# A minibinder for an antitoxin Xre/MbcA/ParS-like domain

The target is an antitoxin Xre/MbcA/ParS-like toxin-binding domain-containing protein from Pseudomonadota. The sequence used here may be one domain of it.

Target sequence: MYQAHAPKQPSNEPGFILAKATIRAATLLGITGRHLAEVIGSSESTVSRVASGERPLPPESKPGQMAALVVRIYRSLDALVGNDGDQRMRWISSYNDALHAVPKEAMLTPEGLVRVVTYLDGARALA

The site is mostly helical, with nonpolar patches lying among charged side chains, several of them arginines. A 93-residue minibinder meets it with three helices and nearby loops.

Starting design: SKVSLAELILILFAGWIAFDPSPEEAKAFLKFIRERIKEKGSPKEKEEAIKELKESYKIAKRKKKNAKSEKEKKEFEKQADEAYELLEEVKKS

Predicted structure:
Amino acid sequence: MYQAHAPKQPSNEPGFILAKATIRAATLLGITGRHLAEVIGSSESTVSRVASGERPLPPESKPGQMAALVVRIYRSLDALVGNDGDQRMRWISSYNDALHAVPKEAMLTPEGLVRVVTYLDGARALA
Amino acid sequence: SKVSLAELILILFAGWIAFDPSPEEAKAFLKFIRERIKEKGSPKEKEEAIKELKESYKIAKRKKKNAKSEKEKKEFEKQADEAYELLEEVKKS
Repeated sequence: MYQAHAPKQPSNEPGFILAKATIRAATLLGITGRHLAEVIGSSESTVSRVASGERPLPPESKPGQMAALVVRIYRSLDALVGNDGDQRMRWISSYNDALHAVPKEAMLTPEGLVRVVTYLDGARALA
Repeated sequence: SKVSLAELILILFAGWIAFDPSPEEAKAFLKFIRERIKEKGSPKEKEEAIKELKESYKIAKRKKKNAKSEKEKKEFEKQADEAYELLEEVKKS
């Protein structure tokens, strides 16, 4: 009788780390679970399970790819304003002339999400 | 299609900043990253990973400098050390 020794498949470890990072980034950016669900193209119930640790965000999936961009926004914004949560939340919620949009609202489309990431990456590089 | 090494590095260190993979999760993810380093990507993928690791190192160093408790300083020093180690590993690959 054949017994296969299946190697450990670590693909879920990145997905669970991304899940934790995404939920924390959303919290620190001041966006709700409902808003996050729309940004990453998932249901609110999926976001709830991601938040509880019951479900990963595989980085290869569409929601995972969008979530990594949310994490990138947090990191770049944190690098610019440091540990000042009020400044962070004001930035994400205020109209930005360079983006011609409120960043929090711009994130609701894939194109807007990328524009916010690109803007912050560029601003951070000049610091 | 598949997640780049630079994206995996971002996920780990941004997750560490956002707090708090368990030691087991962090160790497993680092092992996964190290296996990906050994797989030898394109020169462009390597350059992007180096850029991301340098950024992660700089951020950890800044957060350590600005930390208000010894516990936080110790945690950010650990993150900076890990980013530095991975950076040297990518450069050698």

On the target, one part of the site runs from Pro14 through Ile17 to Arg24, and another from Ala68 through Arg72 and Arg75 to Asp78. Each round makes one edit to the reference, the best design so far. All structures and binding effects here are computed rather than measured, so they may be mistaken.

## Helix 3 and the target's arginines

What happens on changing the binder's glutamate 52 to tyrosine? Glu52, in helix 3, forms a salt bridge with the target's Arg75. Predicted affinity decreases, and the starting design remains the reference. The variant cannot be placed reliably on the target, so its contacts are unknown, but losing the negative charge opposite an arginine is a plausible cost.

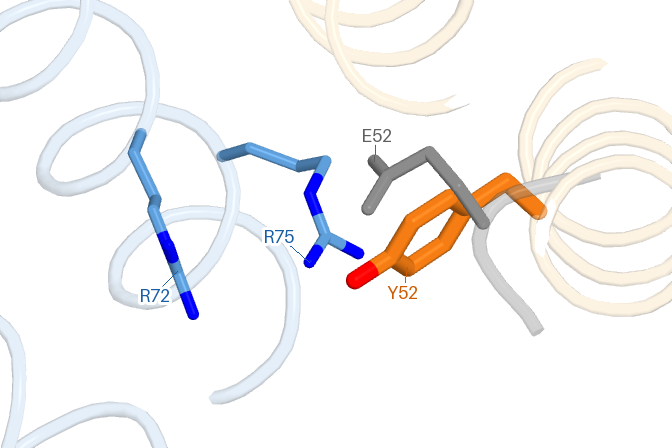
Glutamate 52 to tyrosine, with the old side chain in gray, the new one in orange, and the target's Arg72 and Arg75 in blue. Each close-up shows one of several predicted models, with close polar atoms joined by dashes; the text follows the consensus of the predictions, so the two can differ.

What about glutamate 52 to isoleucine, which gives the target's Arg75 a compact nonpolar neighbor in place of its salt-bridge partner? The modelled interaction gets much weaker, and the edit is dropped. Again no dependable arrangement of the complex emerges. Like tyrosine, isoleucine has no charge to pair with arginine.

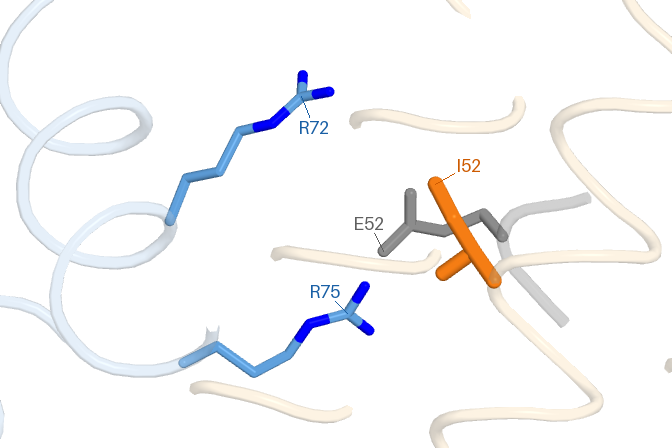
Glutamate 52 to isoleucine, near the target's Arg72 and Arg75.

## Helix 2 and the target's Pro14

How does the binder respond to changing phenylalanine 29 to methionine? In helix 2, Phe29 rests against the target's Pro14 and Ile17. Predicted affinity increases greatly, and this variant becomes the reference. Met29 touches the same two residues, so its flexible chain may simply fit better than a rigid ring. Elsewhere, the binder's Glu52 gains a salt bridge to the target's Arg72, among other adjustments.

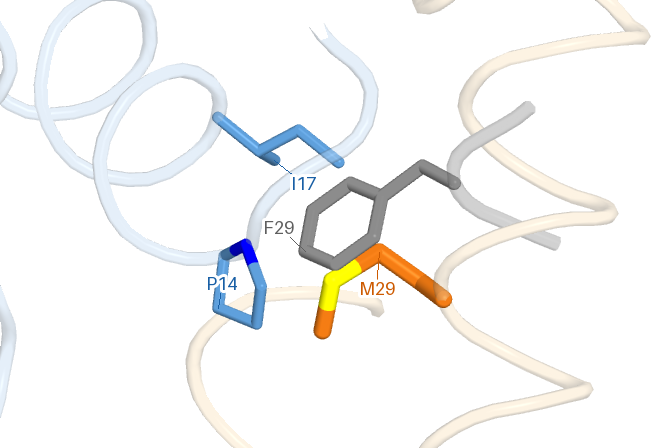
Phenylalanine 29 to methionine, beside the target's Pro14 and Ile17.

What follows from changing phenylalanine 32 to asparagine, one turn along the helix? The ring lies against the target's Glu13 and Pro14. The edit is predicted to be strongly deleterious and is not kept. Asn32 only grazes Pro14, which suggests that a short polar side chain cannot cover the proline as the ring does.

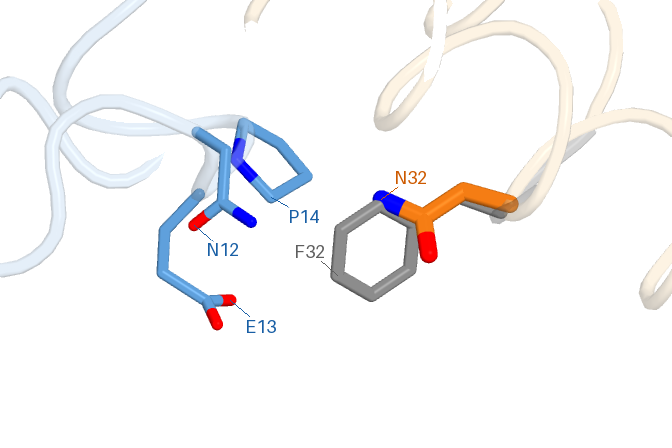
Phenylalanine 32 to asparagine, with the target's Asn12, Glu13 and Pro14.

## Helix 1 and the loop after it

What does changing leucine 10 to phenylalanine do? From helix 1, Leu10 contacts the target's Arg72 and Arg75. The modelled interaction gets stronger, and the edit is carried forward. Phe10 keeps both contacts and also reaches the target's Ala68 and Val71, probably filling this nonpolar patch more completely. The binder's Glu7 also gains a salt bridge to Arg72.

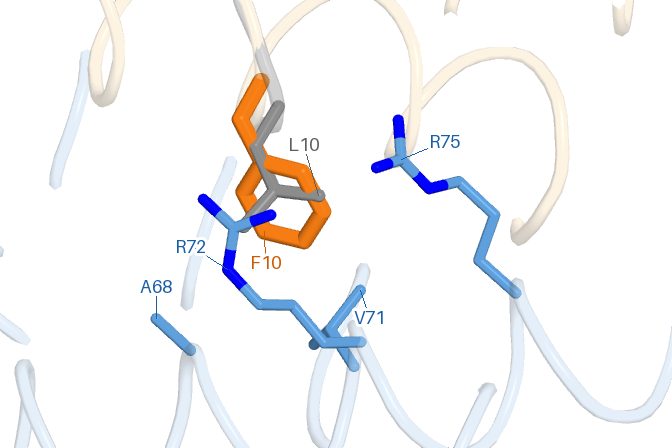
Leucine 10 to phenylalanine, among the target's Ala68, Val71, Arg72 and Arg75.

How does phenylalanine 19 to tryptophan fare? This loop residue touches the target's Ile17, Lys20, Ala21 and Arg24. Predicted affinity is lower, so Phe19 stays. Trp19 loses the contact with Ala21, and the binder's Glu52 loses its bridge to the target's Arg72. The larger ring may sit less snugly and disturb distant contacts.

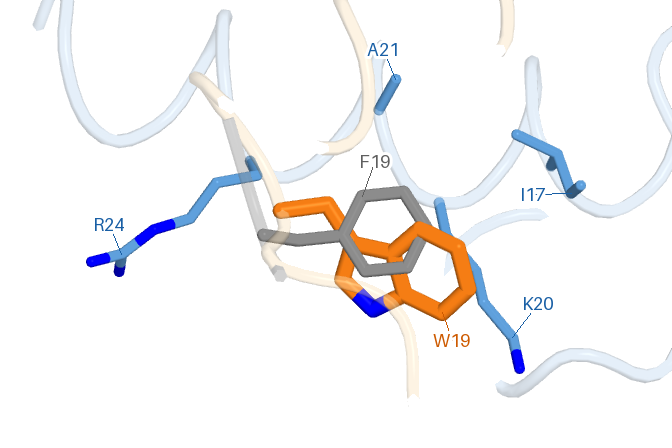
Phenylalanine 19 to tryptophan, with the target's Ile17, Lys20, Ala21 and Arg24.

What comes of changing leucine 8 to methionine? Leu8, in helix 1, sits against the target's Pro14. The edit is predicted to weaken binding greatly, and the reference is unchanged. Met8 hardly meets the proline. Both side chains are nonpolar, so leucine's branched shape seems to be what matters.

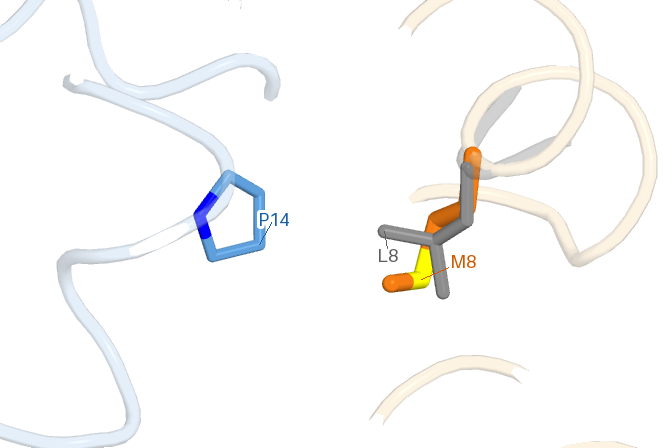
Leucine 8 to methionine, beside the target's Pro14.

## The contact faces of helices 2 and 3

What is the effect of changing methionine 29 to isoleucine, where the binder covers the target's Pro14 and Ile17? Predicted affinity decreases, and Met29 is retained. Ile29 touches both residues too, so the contacts do not explain the difference. An unbranched chain may adapt to this spot better than either isoleucine or phenylalanine.

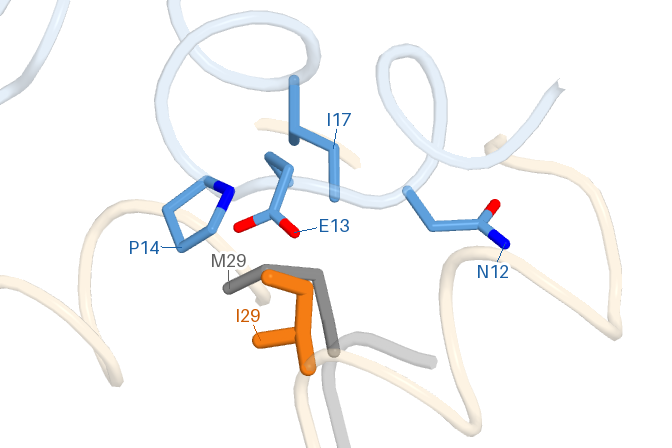
Methionine 29 to isoleucine, with the target's Asn12, Glu13, Pro14 and Ile17.

And glutamate 52 to aspartate, which keeps the charge on a shorter chain? In the reference, Glu52 bridges to both Arg72 and Arg75 of the target. Predicted affinity is much lower, and the edit is set aside. The complex is too uncertain for its contacts to be read. Taken with tyrosine and isoleucine, the result suggests that this position needs glutamate's reach as well as its charge.

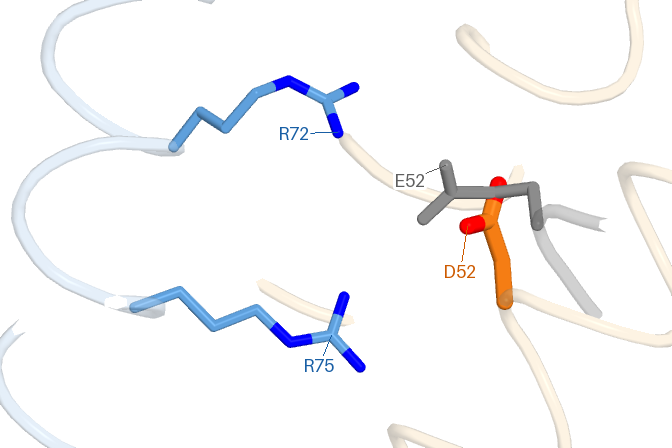
Glutamate 52 to aspartate, near the target's Arg72 and Arg75.

## Along helix 1 and around its end

What happens on changing alanine 18 to phenylalanine? At the end of helix 1, Ala18 touches the target's Ala21 and Arg24. The edit is predicted to be beneficial and joins the reference. Phe18 lies against different target residues, Tyr74, Arg75 and Asp78, probably covering surface that a methyl group cannot. The binder's Phe19 also trades the target's Ile17 and Lys20 for Ala25 and Tyr74, while the binder's Arg62 gains a salt bridge to Asp78.

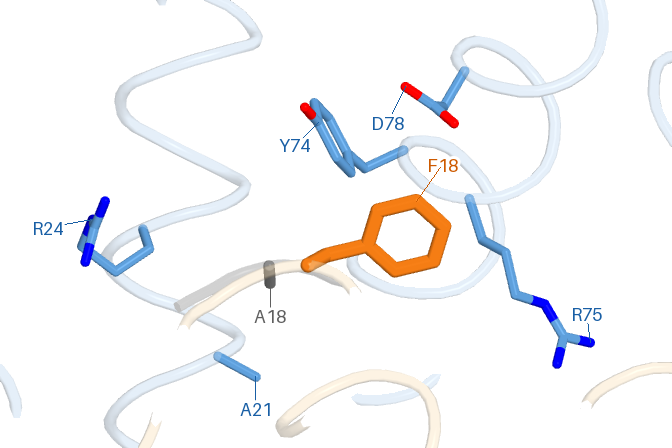
Alanine 18 to phenylalanine, with the target's Ala21, Arg24, Tyr74, Arg75 and Asp78.

What does changing aspartate 20 to glycine do? Asp20 sits in the binder's loop and has no lasting contact with the target. The edit is predicted to be neutral and is not adopted. Gly20 only brushes the target's Lys20 and Arg24, consistent with a position that contributes little.

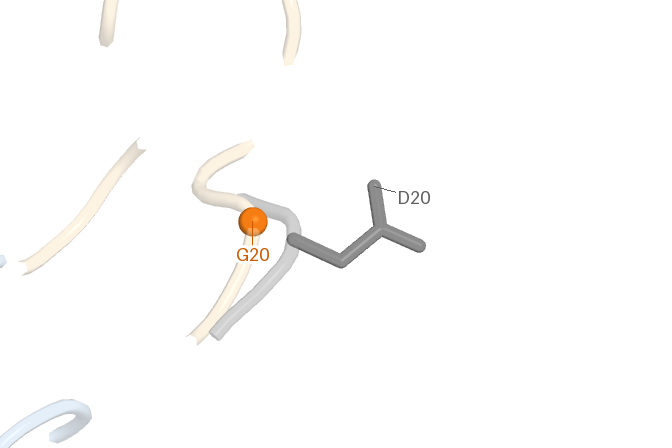
Aspartate 20 to glycine, with no target residue near enough to be drawn.

How does phenylalanine 10 to aspartate fare? The ring contacts the target's Ala68, Val71, Arg72 and Arg75. Predicted affinity decreases sharply, so Phe10 stays. Asp10 forms salt bridges with both arginines, but it leaves Ala68 and Val71, the binder shifts on the target, and the binder's Glu7 loses its bridge to Arg72. New charge pairs apparently cannot repay the lost nonpolar packing.

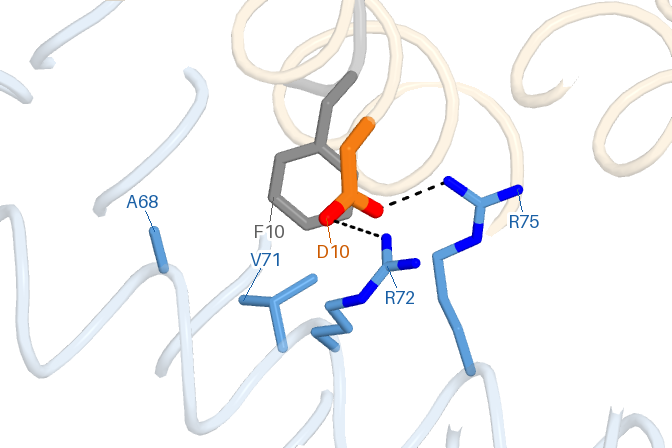
Phenylalanine 10 to aspartate, among the target's Ala68, Val71, Arg72 and Arg75.

What about phenylalanine 10 to glutamine, an uncharged polar replacement facing that same patch? The modelled interaction gets far weaker, and the reference stands. Gln10 lies against the target's Arg72 and hydrogen-bonds to it, but gives up the ring's other contacts. The variants at this position together point to a need for nonpolar bulk, despite the nearby charges.

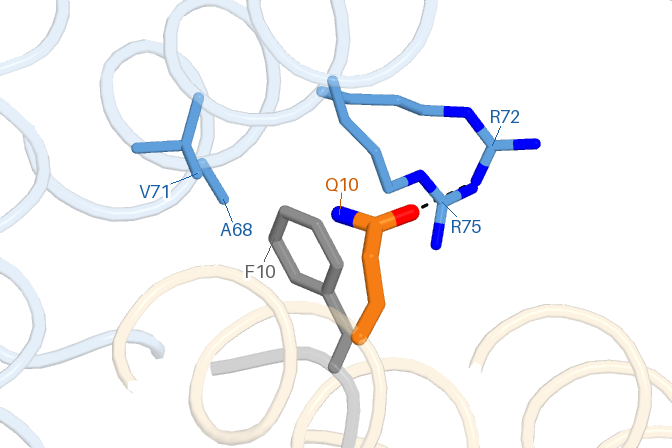
Phenylalanine 10 to glutamine, with the target's Ala68, Val71, Arg72 and Arg75.

## Farther along helix 3 and the loop

What follows from changing isoleucine 59 to asparagine? Ile59, in helix 3, leans on the target's Arg75. Predicted affinity is about the same, and Ile59 is retained. Asn59 makes only glancing contact with Arg75, so the packing at this position seems to matter little.

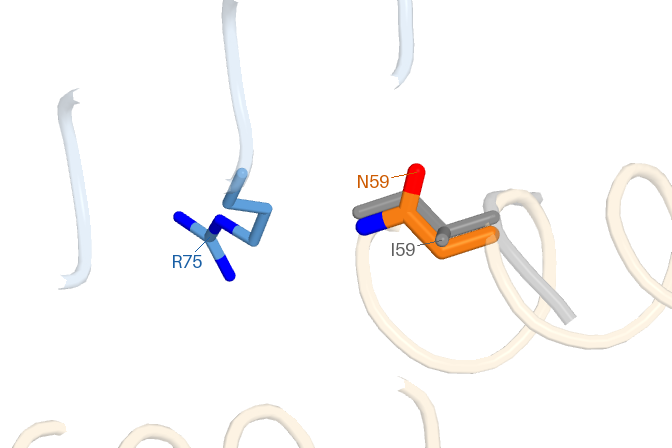
Isoleucine 59 to asparagine, beside the target's Arg75.

How does the binder respond to changing proline 21 to isoleucine? This loop proline just skims the target's Lys20. The edit is predicted to strengthen binding and enters the reference. Ile21 settles against the target's Ile17, and the added nonpolar contact is the likely reason, though removing proline may also free the loop's backbone.

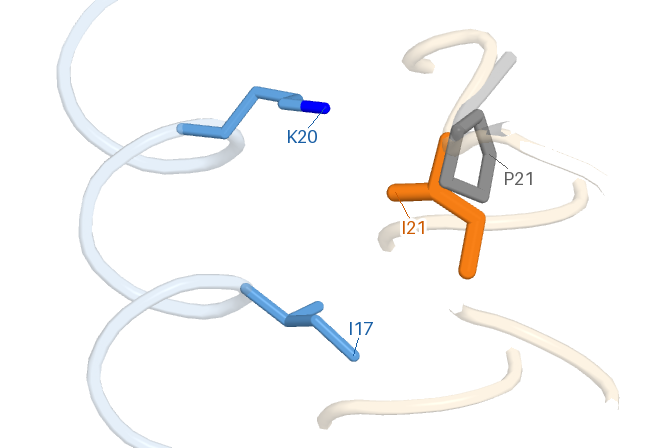
Proline 21 to isoleucine, with the target's Ile17 and Lys20.

What comes of changing isoleucine 59 to tryptophan, enlarging the side chain that meets the target's Arg75? The edit is predicted to be neutral, so the reference keeps Ile59. Trp59 contacts the target's Tyr74 and Arg75 and hydrogen-bonds to Asp78. Meanwhile the binder's Phe18 leaves Arg75 and Asp78 for the target's Ala21, Arg24 and Leu28. The two rings may compete for one surface, with no net gain.

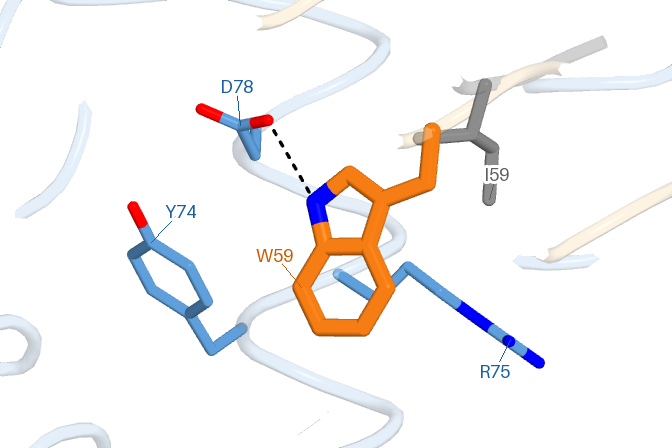
Isoleucine 59 to tryptophan, with the target's Tyr74, Arg75 and Asp78.

## The whole interface

The best design of the series combines leucine 10 to phenylalanine, alanine 18 to phenylalanine, proline 21 to isoleucine and phenylalanine 29 to methionine. Its predicted affinity is much higher than that of the starting design, and its interface is modelled with confidence.

Final design: SKVSLAELIFILFAGWIFFDISPEEAKAMLKFIRERIKEKGSPKEKEEAIKELKESYKIAKRKKKNAKSEKEKKEFEKQADEAYELLEEVKKS

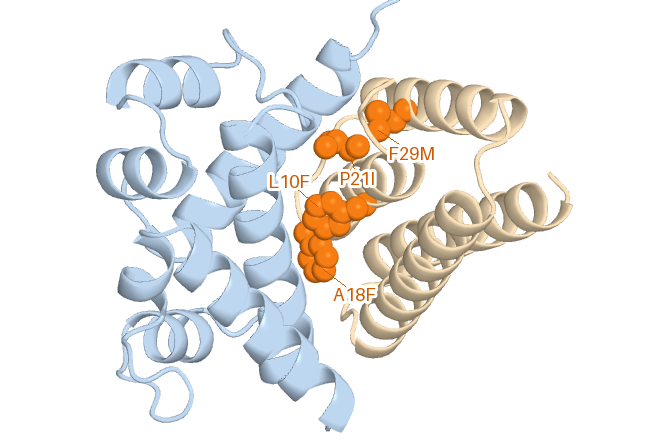
The final complex, with the target in pale blue, the binder in pale orange, and side chains that differ from the start as orange spheres.

The predictions favor a binder that covers the target's nonpolar patches with well-fitted side chains. Around the target's Pro14 and Ile17, that means leucine at binder position 8, isoleucine at 21, flexible methionine at 29 and phenylalanine at 32. Along the target's stretch from Ala68 to Asp78, it means phenylalanines at 10 and 18, with the binder's Phe19 spanning the target's Arg24 and Tyr74. Glutamate is favored at 52, where it pairs with the target's Arg72 and Arg75. Binder positions 20 and 59 appear indifferent to the edits tried.

The predictions disfavor polar replacements at 10 and 32, and a shorter or uncharged residue at 52. They also disfavor methionine at 8, tryptophan at 19 and isoleucine at 29, which suggests that a nonpolar side chain must also have the shape its patch calls for.